# Editing a nanobody against a PqqD family protein

The starting design is a 122-residue nanobody set against a PqqD family protein from Bacillales. Its CDR1 rests on the target's helices and an adjoining loop, CDR2 sits beside that loop, and CDR3 spans a helix and a strand.

Target sequence: MKPSRDVFVQYRVINGIKYIMKNYKVFQLDEIGEMIWDSLDGETTLQQIAEKVANTYDVDVETVHNDVEVYIQELLEKKLIEVE

Starting nanobody: EVQLVESGGGVVQPGRSLRLSCAASGFLFRGRFMHWVRQAPGKGLEWIGNILNPENINYNPSLKSLVTISRDDSTNTLYLQMNSLRAEDTAIYYCARPKPFDDYFDPDDFYWGKGTLVTVSS

Residues are numbered sequentially along each chain, not by an antibody scheme. All structures and binding changes here are computed, not measured, and reflect how a structure prediction model rates each interface. Each design edits the template, the best design so far, which is initially the starting nanobody.

## R32->H + D103->M

What happens when charged residues in CDR1 and CDR3 are replaced together? R32->H + D103->M comes out behind in the prediction. Binder R32 forms a salt bridge with target D67, and binder D103 hydrogen-bonds to the backbone of target V26. The variant cannot be placed reliably, and neither edit can be singled out.

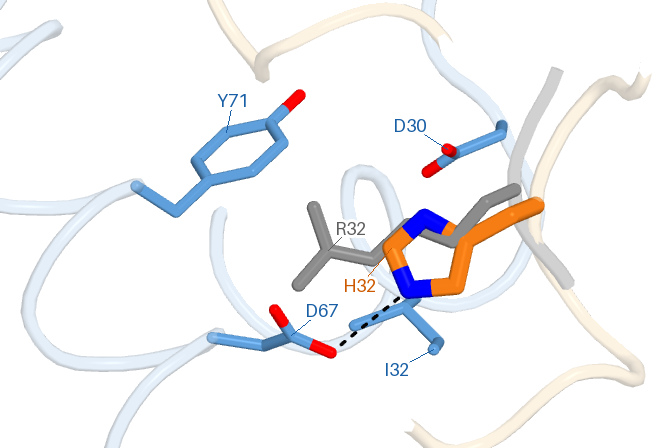
R32->H, with the old side chain gray, the new one orange, and target D30, I32, D67 and Y71 blue. Throughout, dashed lines are the polar contacts of just the one model drawn; the text goes by what most predictions agree on, which may be fewer bonds.

## L52->I

How does an isomer of leucine fare in CDR2? L52->I weakens predicted binding. The leucine lies against target D30 and E31. Isoleucine branches nearer the backbone and may fit less well, though no dependable structure confirms this.

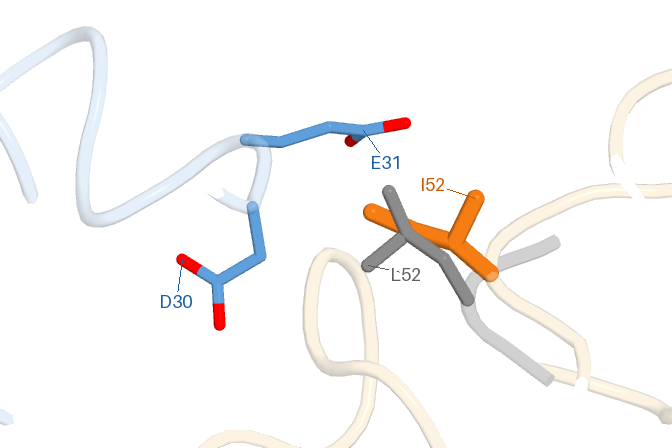
L52->I beside target D30 and E31.

## L28->T

What does a small polar residue do at binder position 28? With L28->T, predicted binding is far weaker. Leucine nestles among target I32, Y57 and V64. Threonine probably covers this hydrophobic patch poorly, but its placement is uncertain.

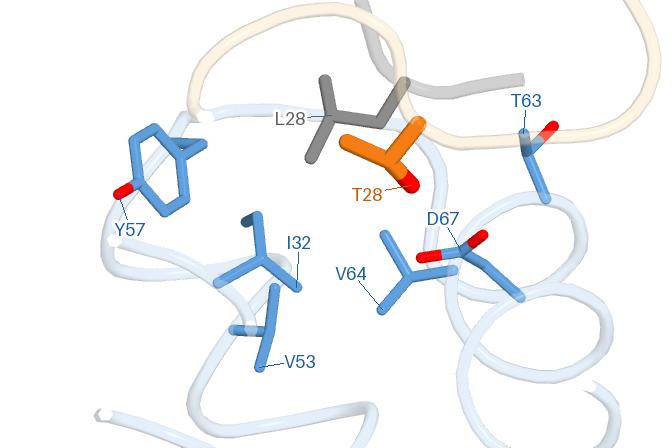
L28->T among target I32, Y57, V64 and D67.

## F33->I + P100->I

What if isoleucine enters both CDR1 and CDR3? F33->I + P100->I leaves the prediction about level and is not kept. Binder I100 adds contact with target F27, L75 and K78, while binder F101 loses target F27 and K78. Binder R32 switches its salt bridge from target D67 to D30. The gains and losses may cancel.

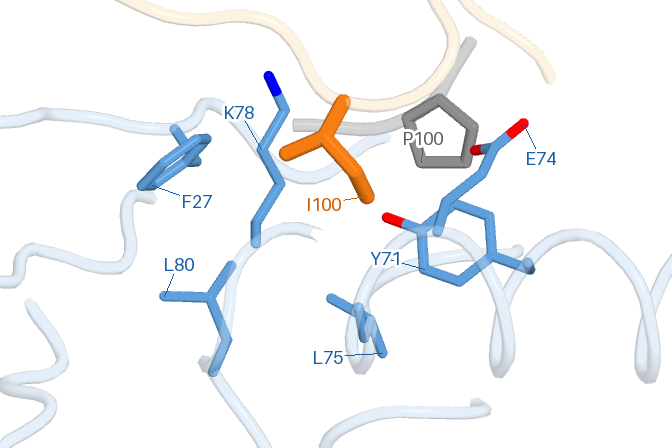
P100->I near target F27, Y71, E74, L75 and K78.

## L28->I + F101->R

How does a conservative swap combine with a new charge? Predicted binding is about the same with L28->I + F101->R, so the template stays. Isoleucine preserves leucine's contacts. Arginine only grazes target V26 and F27, giving up phenylalanine's hydrophobic site, while new contacts appear elsewhere, including binder Y111 against target E74.

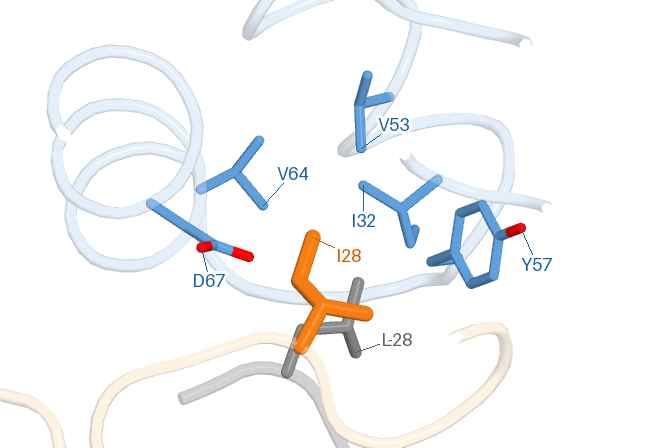
L28->I among target I32, Y57, V64 and D67.

## F101->Y

What does adding a hydroxyl to this ring do? F101->Y roughly ties in the prediction and is set aside. Phenylalanine touches target F27, L29, Y71, L75 and K78, of which tyrosine retains only K78. Binder R32 also loses its bridge to target D67. The contacts do not explain the tie.

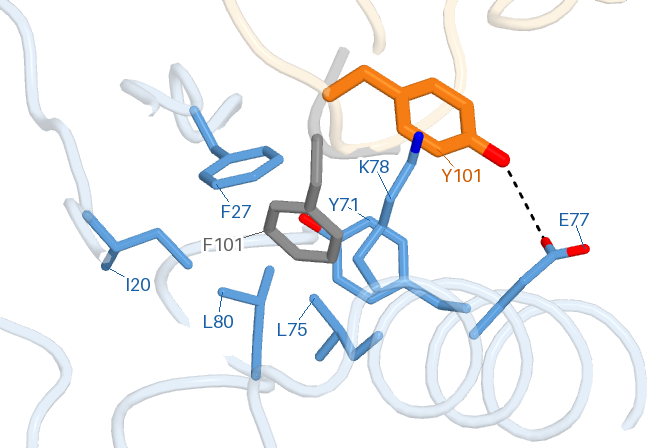
F101->Y near target F27, Y71, L75 and K78.

## F33->L

What if binder position 33 turns from aromatic to aliphatic? F33->L makes little difference to predicted binding and is not kept. Ring contacts with target Q28 and D30 give way to a backbone hydrogen bond with D30, and binder R32 lets go of target D67. The ring appears dispensable here.

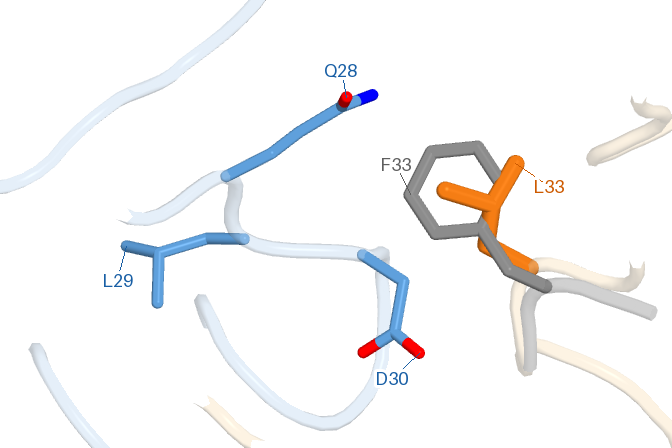
F33->L beside target Q28, L29 and D30.

## F101->R

How does the arginine edit fare alone? F101->R finishes about even in the prediction, leaving the template unchanged. Arginine again just brushes target V26 and F27, while binder D102 meets target K25. Phenylalanine's extensive contacts apparently bring little net advantage.

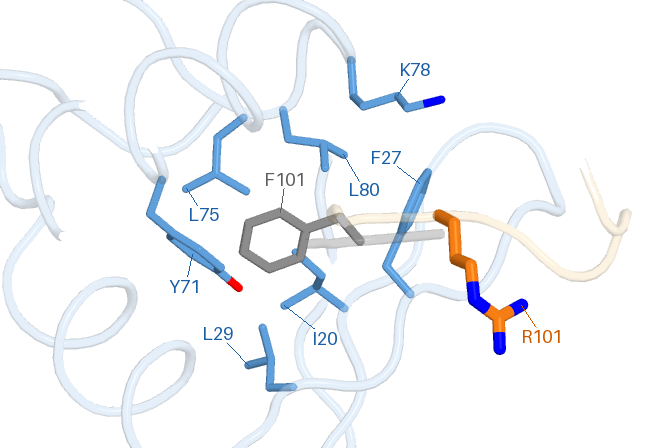
F101->R near target F27, L29, Y71, L75 and K78.

## R30->S + F101->A

What follows from shortening two large side chains? R30->S + F101->A gives weaker predicted binding. The edits remove the arginine resting on target Y57 and the ring beside target Y71 and L75. The resulting complex is uncertain, and either edit could be responsible.

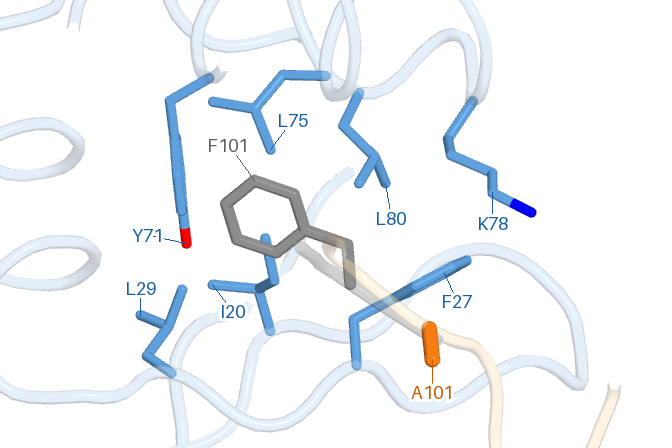
F101->A near target F27, L29, Y71 and L75.

## F27->V + F33->L

What if both these CDR1 phenylalanines become aliphatic? F27->V + F33->L falls far behind in the prediction, with no reliable placement. Since F33->L alone is neutral, suspicion falls on F27->V or the combination. Binder F27 hardly reaches target D67, so its role may be to support CDR1's shape.

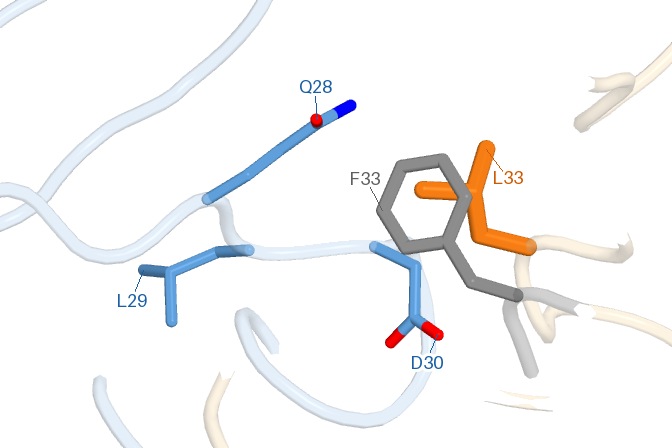
F33->L next to target Q28, L29 and D30.

## F101->P

How does proline behave at binder position 101? F101->P comes out ahead in the prediction and becomes the template. Proline retains target F27, Y71, L75 and K78, trading L29 for L80. Binder D102 gains a backbone-to-backbone hydrogen bond with target Q28, and binder R32 gains a salt bridge with target D30. Proline's constrained backbone may align the loop with the target's strand.

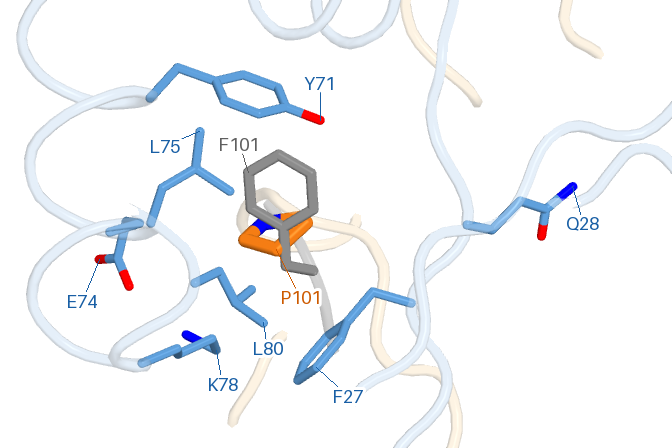
F101->P among target F27, Q28, Y71, L75, K78 and L80.

## D102->G

What happens on removing an acid that sits near target D30? Predicted binding is weaker with D102->G. The like-charge pairing disappears, but so does the backbone bond to target Q28, and binder Y104 pairs with target V26 instead. Glycine's flexibility may let the loop slip.

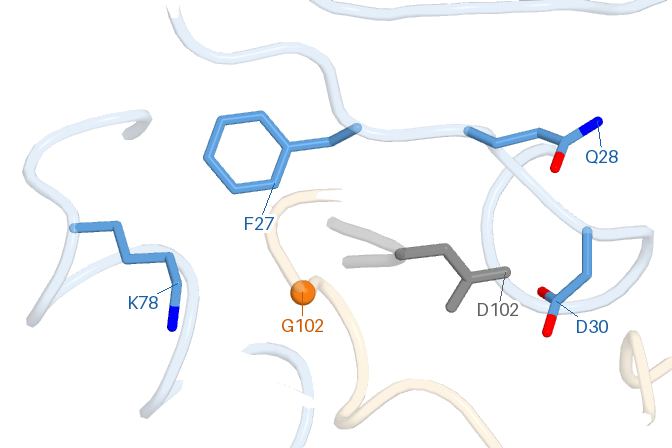
D102->G near target F27, Q28, D30 and K78.

## G31->R + Y104->Q

What if a glycine grows and a tyrosine shrinks? G31->R + Y104->Q lands far behind in the prediction, without a trustworthy structure. Binder G31 bonds backbone to backbone with target E31, and binder Y104 hydrogen-bonds to target Q28. Arginine might crowd that close backbone approach, but the edits are not tested separately.

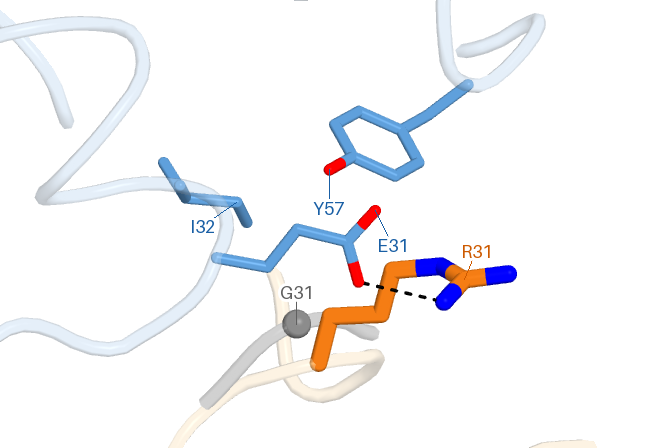
G31->R near target E31, I32 and Y57.

## R30->N + F33->Q

How do amides fare in CDR1? R30->N + F33->Q makes predicted binding far weaker. In the template, arginine leans on target Y57 and phenylalanine on target Q28 and D30. Smaller polar groups may cover these surfaces poorly, although the new contacts and each edit's share are unknown.

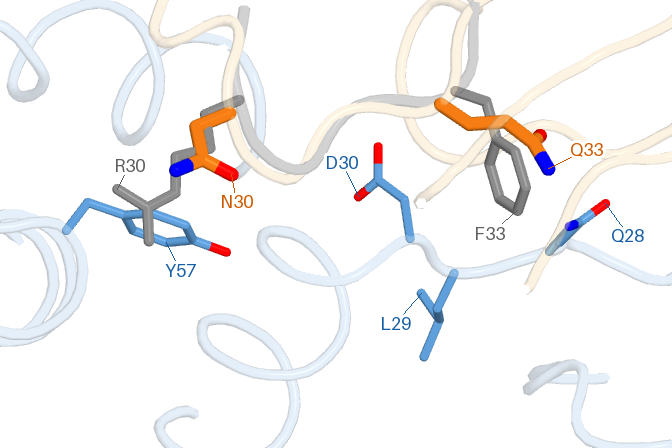
R30->N + F33->Q with target Q28, L29, D30 and Y57.

## P100->G + D103->P

What comes of relocating a proline within CDR3? P100->G + D103->P comes out far ahead in the prediction, and both edits join F101->P in the template. Glycine largely withdraws from target Y71, while the new proline keeps contact with target F27.

Elsewhere, binder R97 gains a salt bridge with target D67, and binder G31 and F33 gain backbone hydrogen bonds to target I32 and D30, respectively. Binder L28 and N53 lose hydrogen bonds. Together, the edits may reshape CDR3 and reseat the whole nanobody.

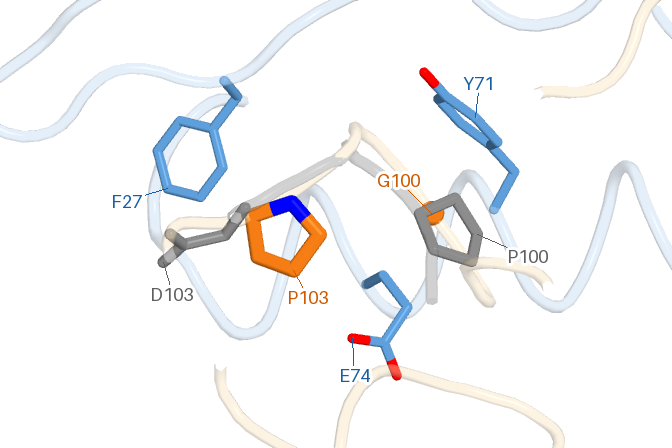
P100->G + D103->P with target F27, Y71 and E74.

## R32->H + F33->K

What if CDR1's positive charge moves along by one residue? Predicted binding is far weaker with R32->H + F33->K. Histidine still touches target I32 and D67 but lacks arginine's salt bridges to target D30 and D67. Lysine hydrogen-bonds to target Q28 but covers less of the adjoining loop. Either loss could matter.

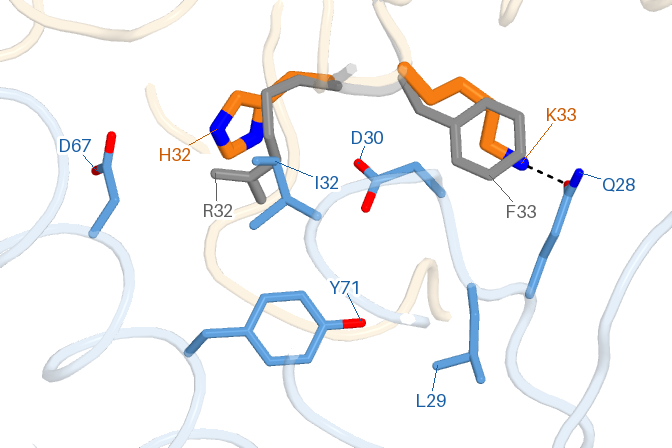
R32->H + F33->K with target Q28, D30, I32 and D67.

## L52->K + G100->M

How do longer side chains suit CDR2 and CDR3? L52->K + G100->M ends up far behind in the prediction. Lysine gains a salt bridge with target E34, and methionine spreads over target F27, Y71, E74, L75 and K78. However, binder P101 loses target L75, and binder D102 loses its backbone bond to target Q28. The added contacts may displace a more favorable arrangement.

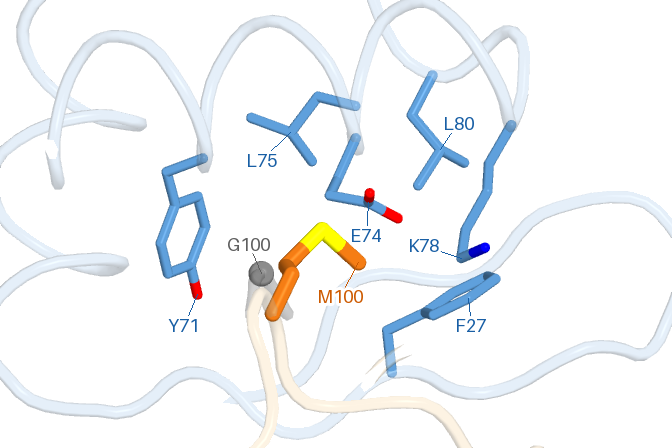
G100->M among target F27, Y71, E74, L75 and K78.

## R30->A

What does trimming binder R30 alone do? R30->A leaves predicted binding essentially unchanged and is not carried forward. Alanine still touches target Y57, suggesting that arginine's hydrogen bond to that residue's backbone adds little.

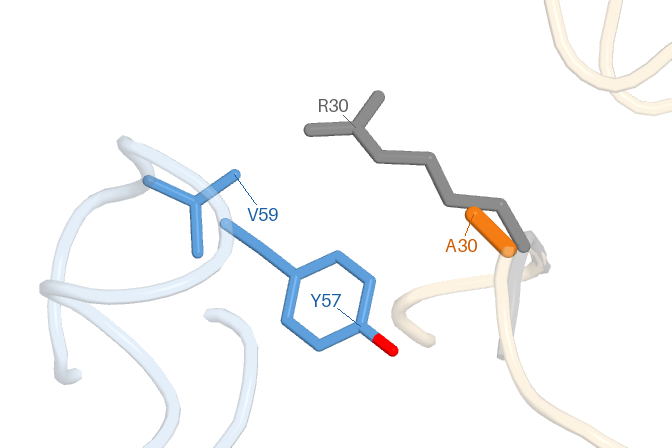
R30->A beside target Y57 and V59.

## L28->T

How does threonine fare on the current template? L28->T comes out behind in the prediction. Leucine contacts target Y57 and V64, whereas threonine meets target I32 and Y57. Given the earlier tolerance of isoleucine, this patch seems to prefer a larger hydrophobic side chain.

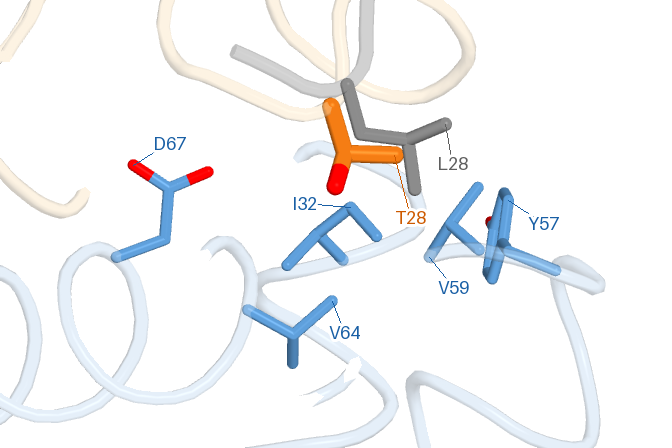
L28->T among target I32, Y57, V59 and V64.

## What this target wants from a binder

The best design carries P100->G + F101->P + D103->P. Its modelled interface is confident, and its predicted binding is far stronger than the starting design's.

Final nanobody: EVQLVESGGGVVQPGRSLRLSCAASGFLFRGRFMHWVRQAPGKGLEWIGNILNPENINYNPSLKSLVTISRDDSTNTLYLQMNSLRAEDTAIYYCARPKGPDPYFDPDDFYWGKGTLVTVSS

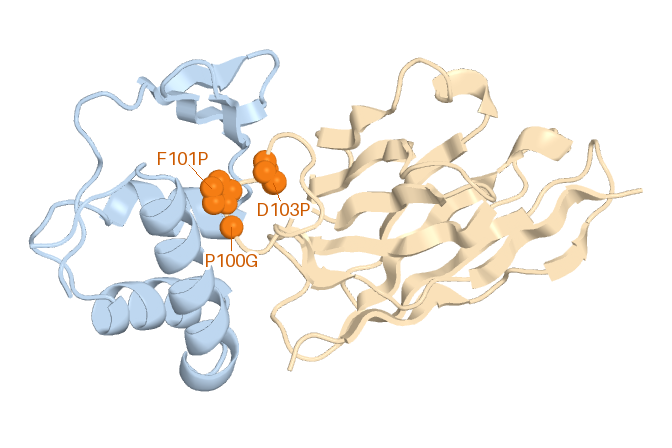
The final complex, with the target pale blue, the binder pale orange, and side chains that differ from the start as orange spheres.

In CDR1, the predictions favor leucine or isoleucine at position 28 against target Y57 and V64. Combined edits also suggest keeping binder F27, G31 for backbone pairing with target E31 and I32, and R32 between the target's acidic D30 and D67. Binder position 33 accepts several hydrophobic residues, position 30 tolerates alanine, and position 52 in CDR2 does best with leucine.

In CDR3, the predictions appear to favor loop shape over bulk. Binder G100, P101, D102 and P103 set a proline against target F27, Y71 and L75 while pairing the backbone with target Q28. They argue against a small polar residue at binder position 28, glycine at 102, and combinations that sacrifice the salt bridges of binder R32 or add contacts at the cost of that backbone pairing.